The binder covers a patch of strands and loops on a cyclophilin-like domain-containing protein from Pseudomonadota, where aromatic rings lie among polar and charged side chains.

Target sequence: MKIRIDVSGGPVTATLDNNDSSIDFVKQLPMKLTLDDYASTEKISVLPEQLSTQGAPAGFTPSAGDIAFYAPWGNLAIFHKGFKYSSDLIKLGRIDSGLGILARPGSLEVTITLVDE

Starting minibinder, 72 residues: QEKLLKLPKNPDTAVRDFKYFSSKRGFYPKNLDKVALDFAERLFILAGGKEELPMSEQFKVADEVIEKYRNQ

This is the structural model for those sequences.
């Protein structure tokens, strides 16, 4: 499943995995989000609706370019730097191009859409 | 802030949760793991058996922890 993230200086493109959490995320598209800084490593935004966590691993070790869902807070997380293993973090997919656009400091207004094809 | 956030049940989620609040205050402790555990312990005491607290209440606890360690 391919998505486009429209942002100033973009677009950014990504490919989502085929899991229950990612499918639930796609069902909420299109969406407008304000991406906020989580430290200097991620952009985050609380999603309008929770994603299914059924069948998800207990956690994973994020790398730059990963797109994830942090279940306890119900937020999308886009990593532009890696971090150590994190519980309750569910991988949704990866950024294909434009990660550096998302890595700049400060809040970003984005529109996320599902890409046909 | 009215969003209810689940309390961290693991040391790694305590680190993740505290790092959000601490970075908003520009606070970068030398021993993040220790400070994050203190944060989580205070949250669980405040919650009194509840599994979640409003983000604003969690920020207040984070500010107390930051003040404790900033002055050491």
């Amino acid at each position: 499943m391919k998505i486009r993230i429209d942002v100033s200086g973009g677009p950014v493109t990504a490919t989502l995995d085929n899991n229950d959490s990612s499918i639930d995320f796609v069902k909420q598209l299109p969406m407008k989000l304000t991406l906020d800084d989580y430290a200097s490593t991620e952009k985050i935004s609380v999603l309008p609706e929770q994603l299914s966590t059924q069948g998800a691993p207990a956690g994973f070790t994020p790398s730059a370019g990963d797109i994830a869902f942090y279940a306890p807070w119900g937020n999308l997380a886009i990593f532009h730097k890696g971090f150590k293993y994190s519980s309750d973090l569910i991988k949704l997919g990866r950024i294909d191009s434009g990660l550096g656009i998302l890595a700049r400091p400060g809040s970003l207004e984005v529109t996320i859409t599902l890409v046909d094809e | 802030q009215e969003k209810l956030l689940k309390l961290p049940k693991n040391p790694d989620t305590a680190v993740r949760d505290f790092k959000y609040f601490s970075s908003k205050r520009g606070f970068y402790p030398k021993n993040l793991d220790k400070v994050a555990l203190d944060f989580a312990e205070r949250l669980f005491i405040l919650a009194g058996g509840k599994e979640e607290l409003p983000m604003s209440e969690q920020f207040k606890v984070a500010d107390e922890v930051i003040e404790k360690y900033r002055n050491q």

All structures and outcomes here are computed predictions about the interface, not measurements. Each design makes replacements in the baseline, the best binder so far.

Q: Arg16, in the binder's first helix, lies against target Tyr38 and Tyr70, makes a backbone hydrogen bond to Tyr38 and forms a salt bridge with Glu42. Does Arg16→Lys push affinity up or down?

A: Far down, in the prediction, with no reliable placement on the target. Lysine keeps the charge, so arginine's reach and flat guanidinium group probably matter.

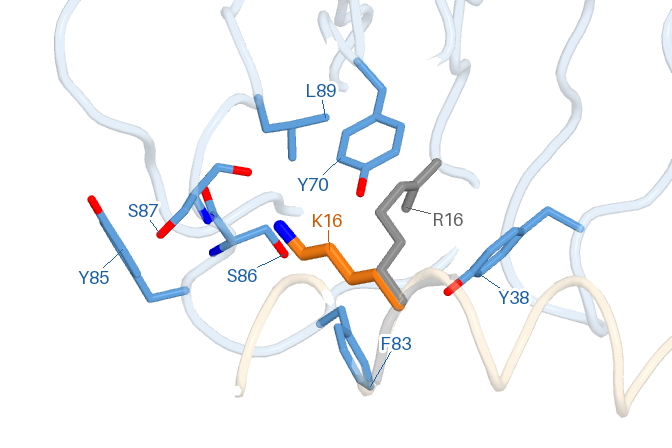
Arg16→Lys overlaid on the baseline, old side chain gray and new orange, with target residues including Tyr38 and Tyr70 in blue. Here and below, any dashes link polar atoms that lie close in one sampled model; the text goes by what most predictions agree on, which may be fewer bonds.

Q: Binder Tyr20 touches target Tyr38, Ile44 and Trp73 and hydrogen-bonds to Asp36, while binder Asp33 pairs with target Lys84. Does Tyr20→Ser with Asp33→Gly gain or lose affinity?

A: It loses much of its predicted affinity, and its position becomes uncertain. Removing either the ring or the salt bridge could be responsible.

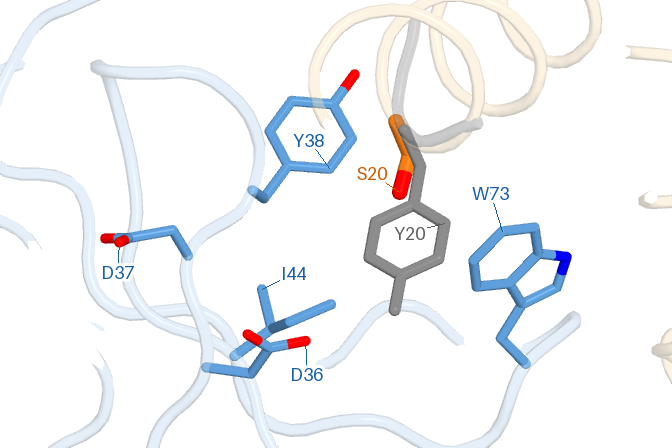
Tyr20→Ser overlaid on the baseline, near target Tyr38, Ile44 and Trp73.

Q: Binder loop residue Asn10 grazes target Ser87 and Asp88, and Asp33, in the binder's second helix, pairs with target Lys84. Is Asn10→Leu with Asp33→Ala going to bind worse?

A: Yes, far worse by prediction, with no dependable complex. A second loss involving Asp33 suggests its charge matters, though neither design isolates it.

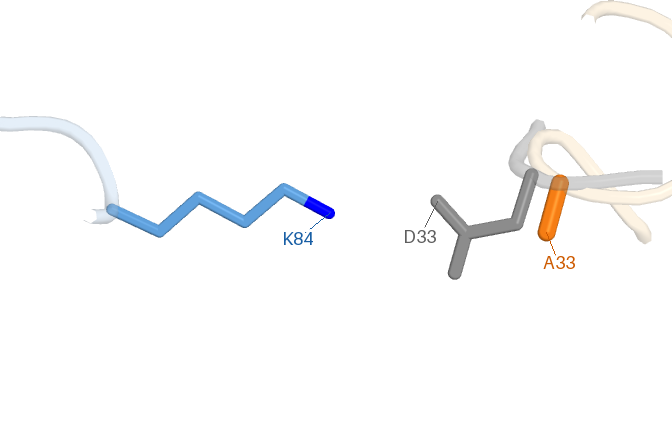
Asp33→Ala overlaid on the baseline, near target Lys84.

Q: Lys19, in the binder's first helix, rests on target Tyr38 and Ala39. Is Lys19→Ala worth making?

A: Probably not; binding is predicted to fall steeply. The alanine touches target Phe83 instead, and binder Tyr20 loses its hydrogen bond to target Asp36. Lysine's long chain may supply packing that a methyl group cannot.

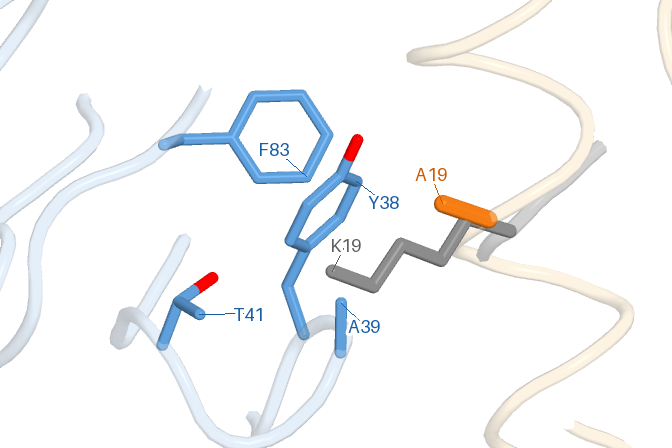
Lys19→Ala with target Tyr38, Ala39 and Phe83.

Q: Binder loop residue Lys3 contacts target Val46, and binder Phe21 contacts target Trp73. With Lys3→Tyr and Phe21→Tyr, would the binder hold on more firmly?

A: No, far less firmly, as modelled. No trustworthy arrangement emerges, so the contacts offer no explanation.

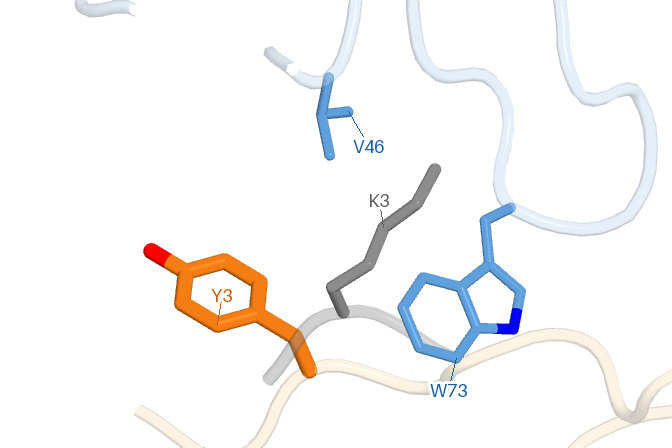
Lys3→Tyr overlaid on the baseline, near target Val46 and Trp73.

Q: Asp17, in the binder's first helix, hydrogen-bonds to target Tyr70 and touches Trp73. How does Asp17→Asn alter the interaction?

A: The predicted interaction is greatly diminished, although asparagine keeps both contacts. Binder Lys6 gains a backbone hydrogen bond to target Trp73, while binder Tyr20 and Lys24 lose their links to target Asp36. Exchanging a carboxylate for a neutral amide may subtly reseat the helix.

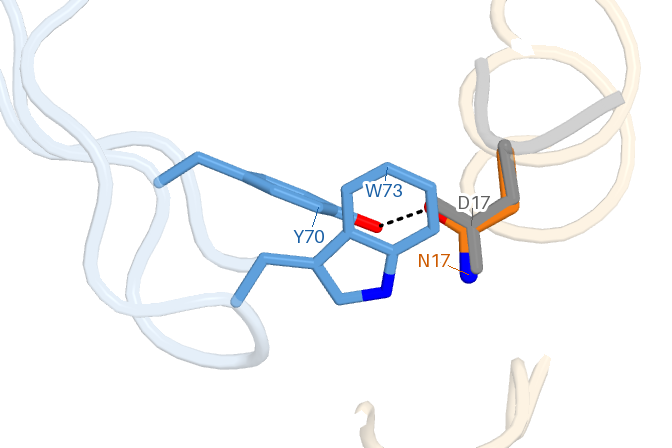
Asp17→Asn with target Tyr70 and Trp73.

Q: Binder Thr13, one helical turn earlier, sits against target Tyr70 and Ser87. Does Thr13→Phe move affinity up or down?

A: Sharply down, the prediction says, and the binder finds no clear seat. A rigid, bulky ring probably fits poorly beside this polar loop.

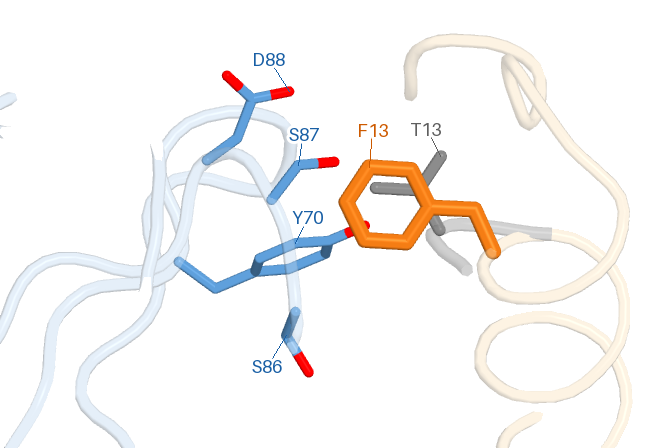
Thr13→Phe with target Tyr70, Ser87 and Asp88.

Q: Binder Arg16 and Tyr20 both lean on target Tyr38, and reach target Glu42 and Ile44 respectively. Does Arg16→Leu with Tyr20→Asn gain or lose affinity?

A: It loses heavily in predicted affinity, with no credible docking. Leucine cannot form the salt bridge and asparagine lacks the ring; either could explain it.

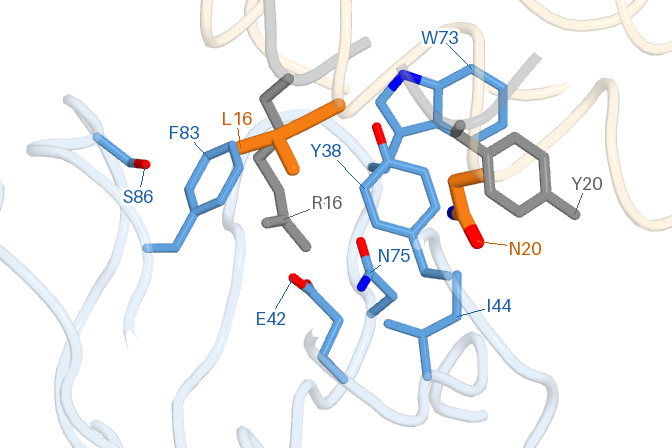
Arg16→Leu and Tyr20→Asn with target Tyr38, Glu42, Ile44 and Trp73.

Q: Binder Lys19 covers target Tyr38 and Ala39, while binder Lys24 pairs with target Asp36 and hydrogen-bonds to the Asp37 backbone. Will Lys19→His with Lys24→Tyr bind worse?

A: Yes, much worse is expected, and the bound geometry is unresolved. Rings may substitute poorly for flexible, positive chains near this acidic edge.

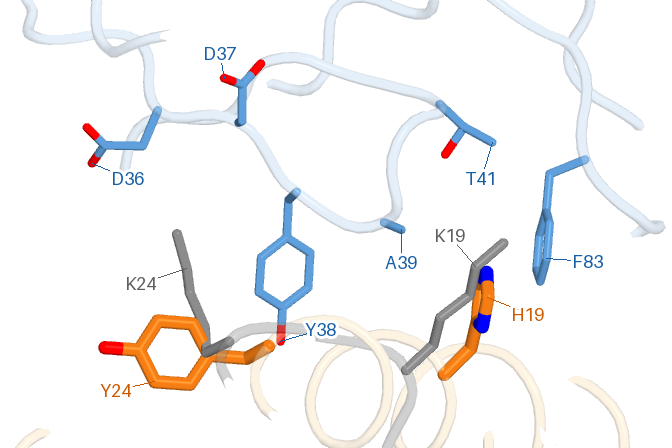
Lys19→His and Lys24→Tyr with target Asp36, Asp37, Tyr38 and Ala39.

Q: Binder Val15 only brushes target Tyr38, Phe83 and Lys84, whereas binder Tyr20 nestles against target Tyr38, Ile44 and Trp73. Is Val15→Ala with Tyr20→Asn worthwhile?

A: Probably not; a large drop is predicted, without a convincing complex. Every design lacking Tyr20 has fared badly, which implicates its ring, though always alongside another replacement.

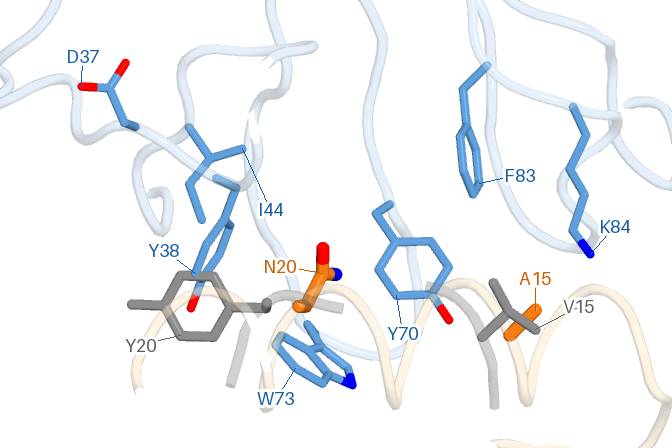
Val15→Ala and Tyr20→Asn with target Tyr38, Ile44, Trp73 and Phe83.

Q: Lys6, in the binder's first strand, lies on target Pro72. Would Lys6→Glu give a firmer hold?

A: No, a far weaker one is computed, and the placement is doubtful. The charge reversal may be unfavorable, but a proline contact does not explain why.

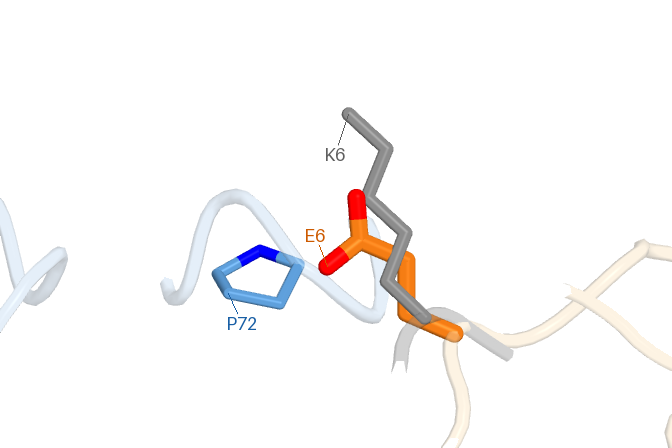
Lys6→Glu with target Pro72.

Q: Val15, in the binder's first helix, scarcely reaches target Tyr38, Phe83 and Lys84. How does Val15→Phe alter the interaction?

A: The predicted interaction is enhanced, and this design becomes the baseline. The ring settles against target Phe83 and Lys84, probably filling space that valine leaves open. That apparently outweighs a lost hydrogen bond from binder Ser23 to the target's Ala39 backbone.

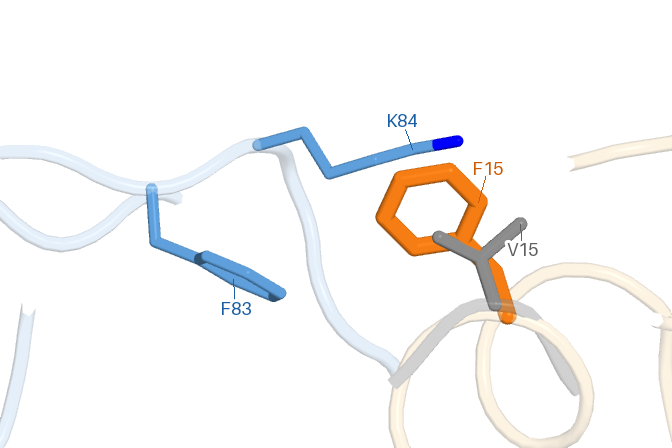
Val15→Phe with target Phe83 and Lys84.

Q: Binder Asp12 touches target Ser86 and hydrogen-bonds to Ser87, while binder Asp17 now hydrogen-bonds to target Tyr70 and Trp73. Is Asp12→Gln with Asp17→Tyr going to bind worse?

A: Yes, far worse in the model, with no well-defined fit. Both replacements trade short carboxylates for larger neutral groups, plausibly disrupting these hydrogen bonds.

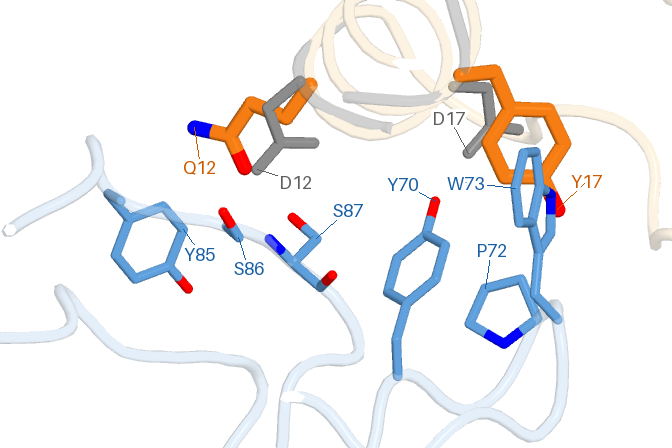
Asp12→Gln and Asp17→Tyr overlaid on the baseline, near target Tyr70, Trp73 and Ser87.

Q: Binder strand residue Leu5 touches target Trp73, and binder Thr13 meets target Tyr70 and Ser87. Is Leu5→Val with Thr13→Gln worth trying?

A: Probably, yes. A gain in binding is predicted, and both join Phe15 in the baseline. Valine still touches target Trp73, while glutamine keeps the Tyr70 contact and hydrogen-bonds to Ser87 and Asp88. Binder Lys9 gains a salt bridge to target Asp88, binder Asn10 a hydrogen bond to target Ser87, and binder Lys19 contact with target Ala39. A flexible amide probably suits this polar loop where phenylalanine does not, though valine may share the credit.

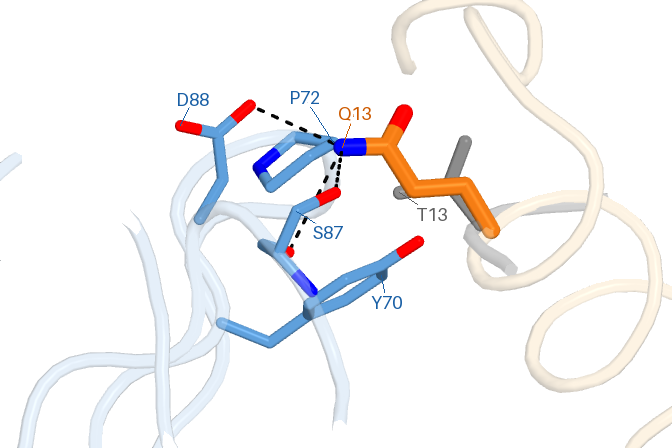
Thr13→Gln with target Tyr70, Ser87 and Asp88.

Q: Binder Val5 rests on target Trp73, and binder loop residue Lys9 pairs with target Asp88. With Val5→Leu and Lys9→Glu, would the binder hold more firmly?

A: No, far less firmly by prediction, and its orientation is unclear. Earlier baselines accommodate leucine, so repulsion between glutamate and target Asp88 is the likelier, unproven cause.

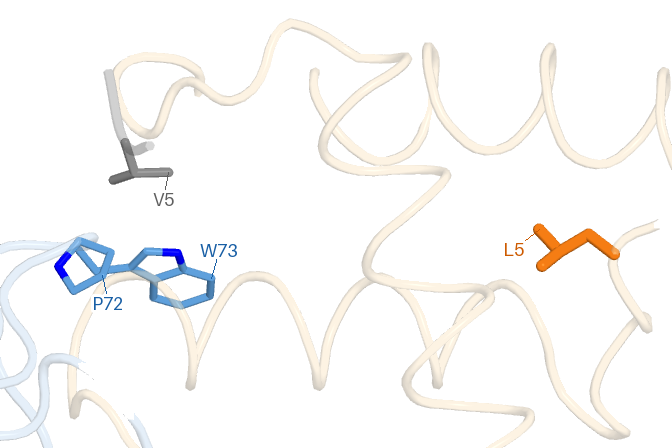
Val5→Leu overlaid on the baseline, near target Pro72 and Trp73.

Q: Binder Lys9 bridges to target Asp88, and Met55, in the binder's third helix, touches target Trp73. How do Lys9→Arg and Met55→Ile alter the interaction?

A: The computed interaction is greatly diminished, leaving no reliable contacts to inspect. Charge and hydrophobicity are preserved, so shape at either position may matter.

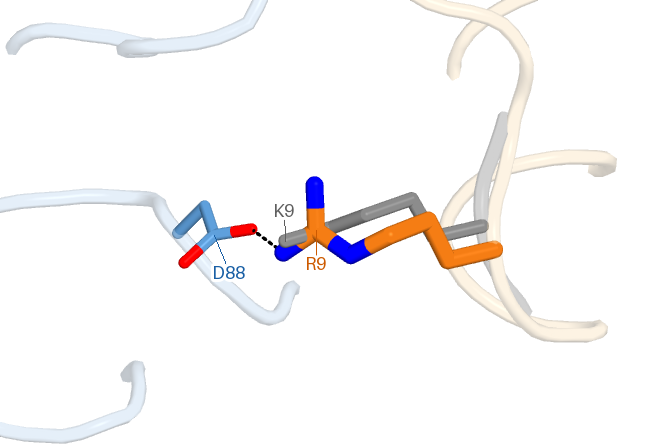
Lys9→Arg with target Asp88.

Q: In the binder's first helix, Phe21 touches target Trp73 and Ser23 touches target Ala39. Do Phe21→Asn and Ser23→Asp push affinity up or down?

A: Neither, it seems; predicted affinity is about the same, and the baseline stays. Aspartate keeps the Ala39 contact, while asparagine has no lasting target partner. Binder Phe59 now meets target Trp73, perhaps compensating, and binder Lys19 takes over from Arg16 against target Phe83.

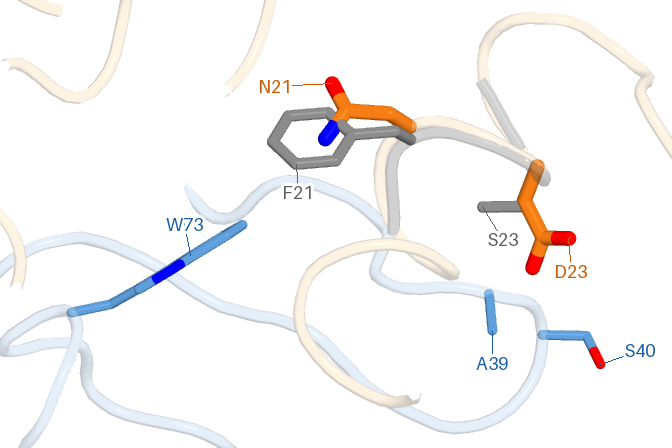
Phe21→Asn and Ser23→Asp with target Ala39, Ser40 and Trp73.

The best design carries Leu5→Val, Thr13→Gln and Val15→Phe, and is predicted to bind far better than the start.

Final sequence: QEKLVKLPKNPDQAFRDFKYFSSKRGFYPKNLDKVALDFAERLFILAGGKEELPMSEQFKVADEVIEKYRNQ

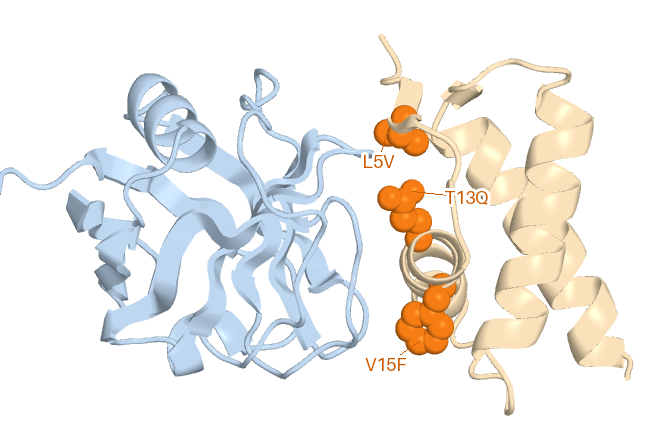
The final complex, target pale blue and binder pale orange, with side chains that differ from the start as orange spheres.

The predictions favor an interface carried by the binder's first helix. Toward the target's aromatic patch, they favor arginine at 16 for Glu42 and Tyr38, aspartate at 17 for Tyr70 and Trp73, lysine at 19 for Tyr38 and Ala39, phenylalanine at 15 for Phe83 and Lys84, and probably tyrosine at 20.

On evidence from paired replacements, the target's Ser87 and Asp88 appear to suit polar binder residues: Asp12, Gln13 and Lys9. The same kind of evidence supports keeping binder Asp33 opposite target Lys84, and binder Val5 and Met55 around target Trp73, while binder positions 21 and 23 seem more tolerant.

The predictions disfavor a bulky ring at binder position 13, a negative charge at 6 and probably 9, and trimming 19 to alanine. Even conservative replacements, lysine at 16 or asparagine at 17, carry a large predicted cost.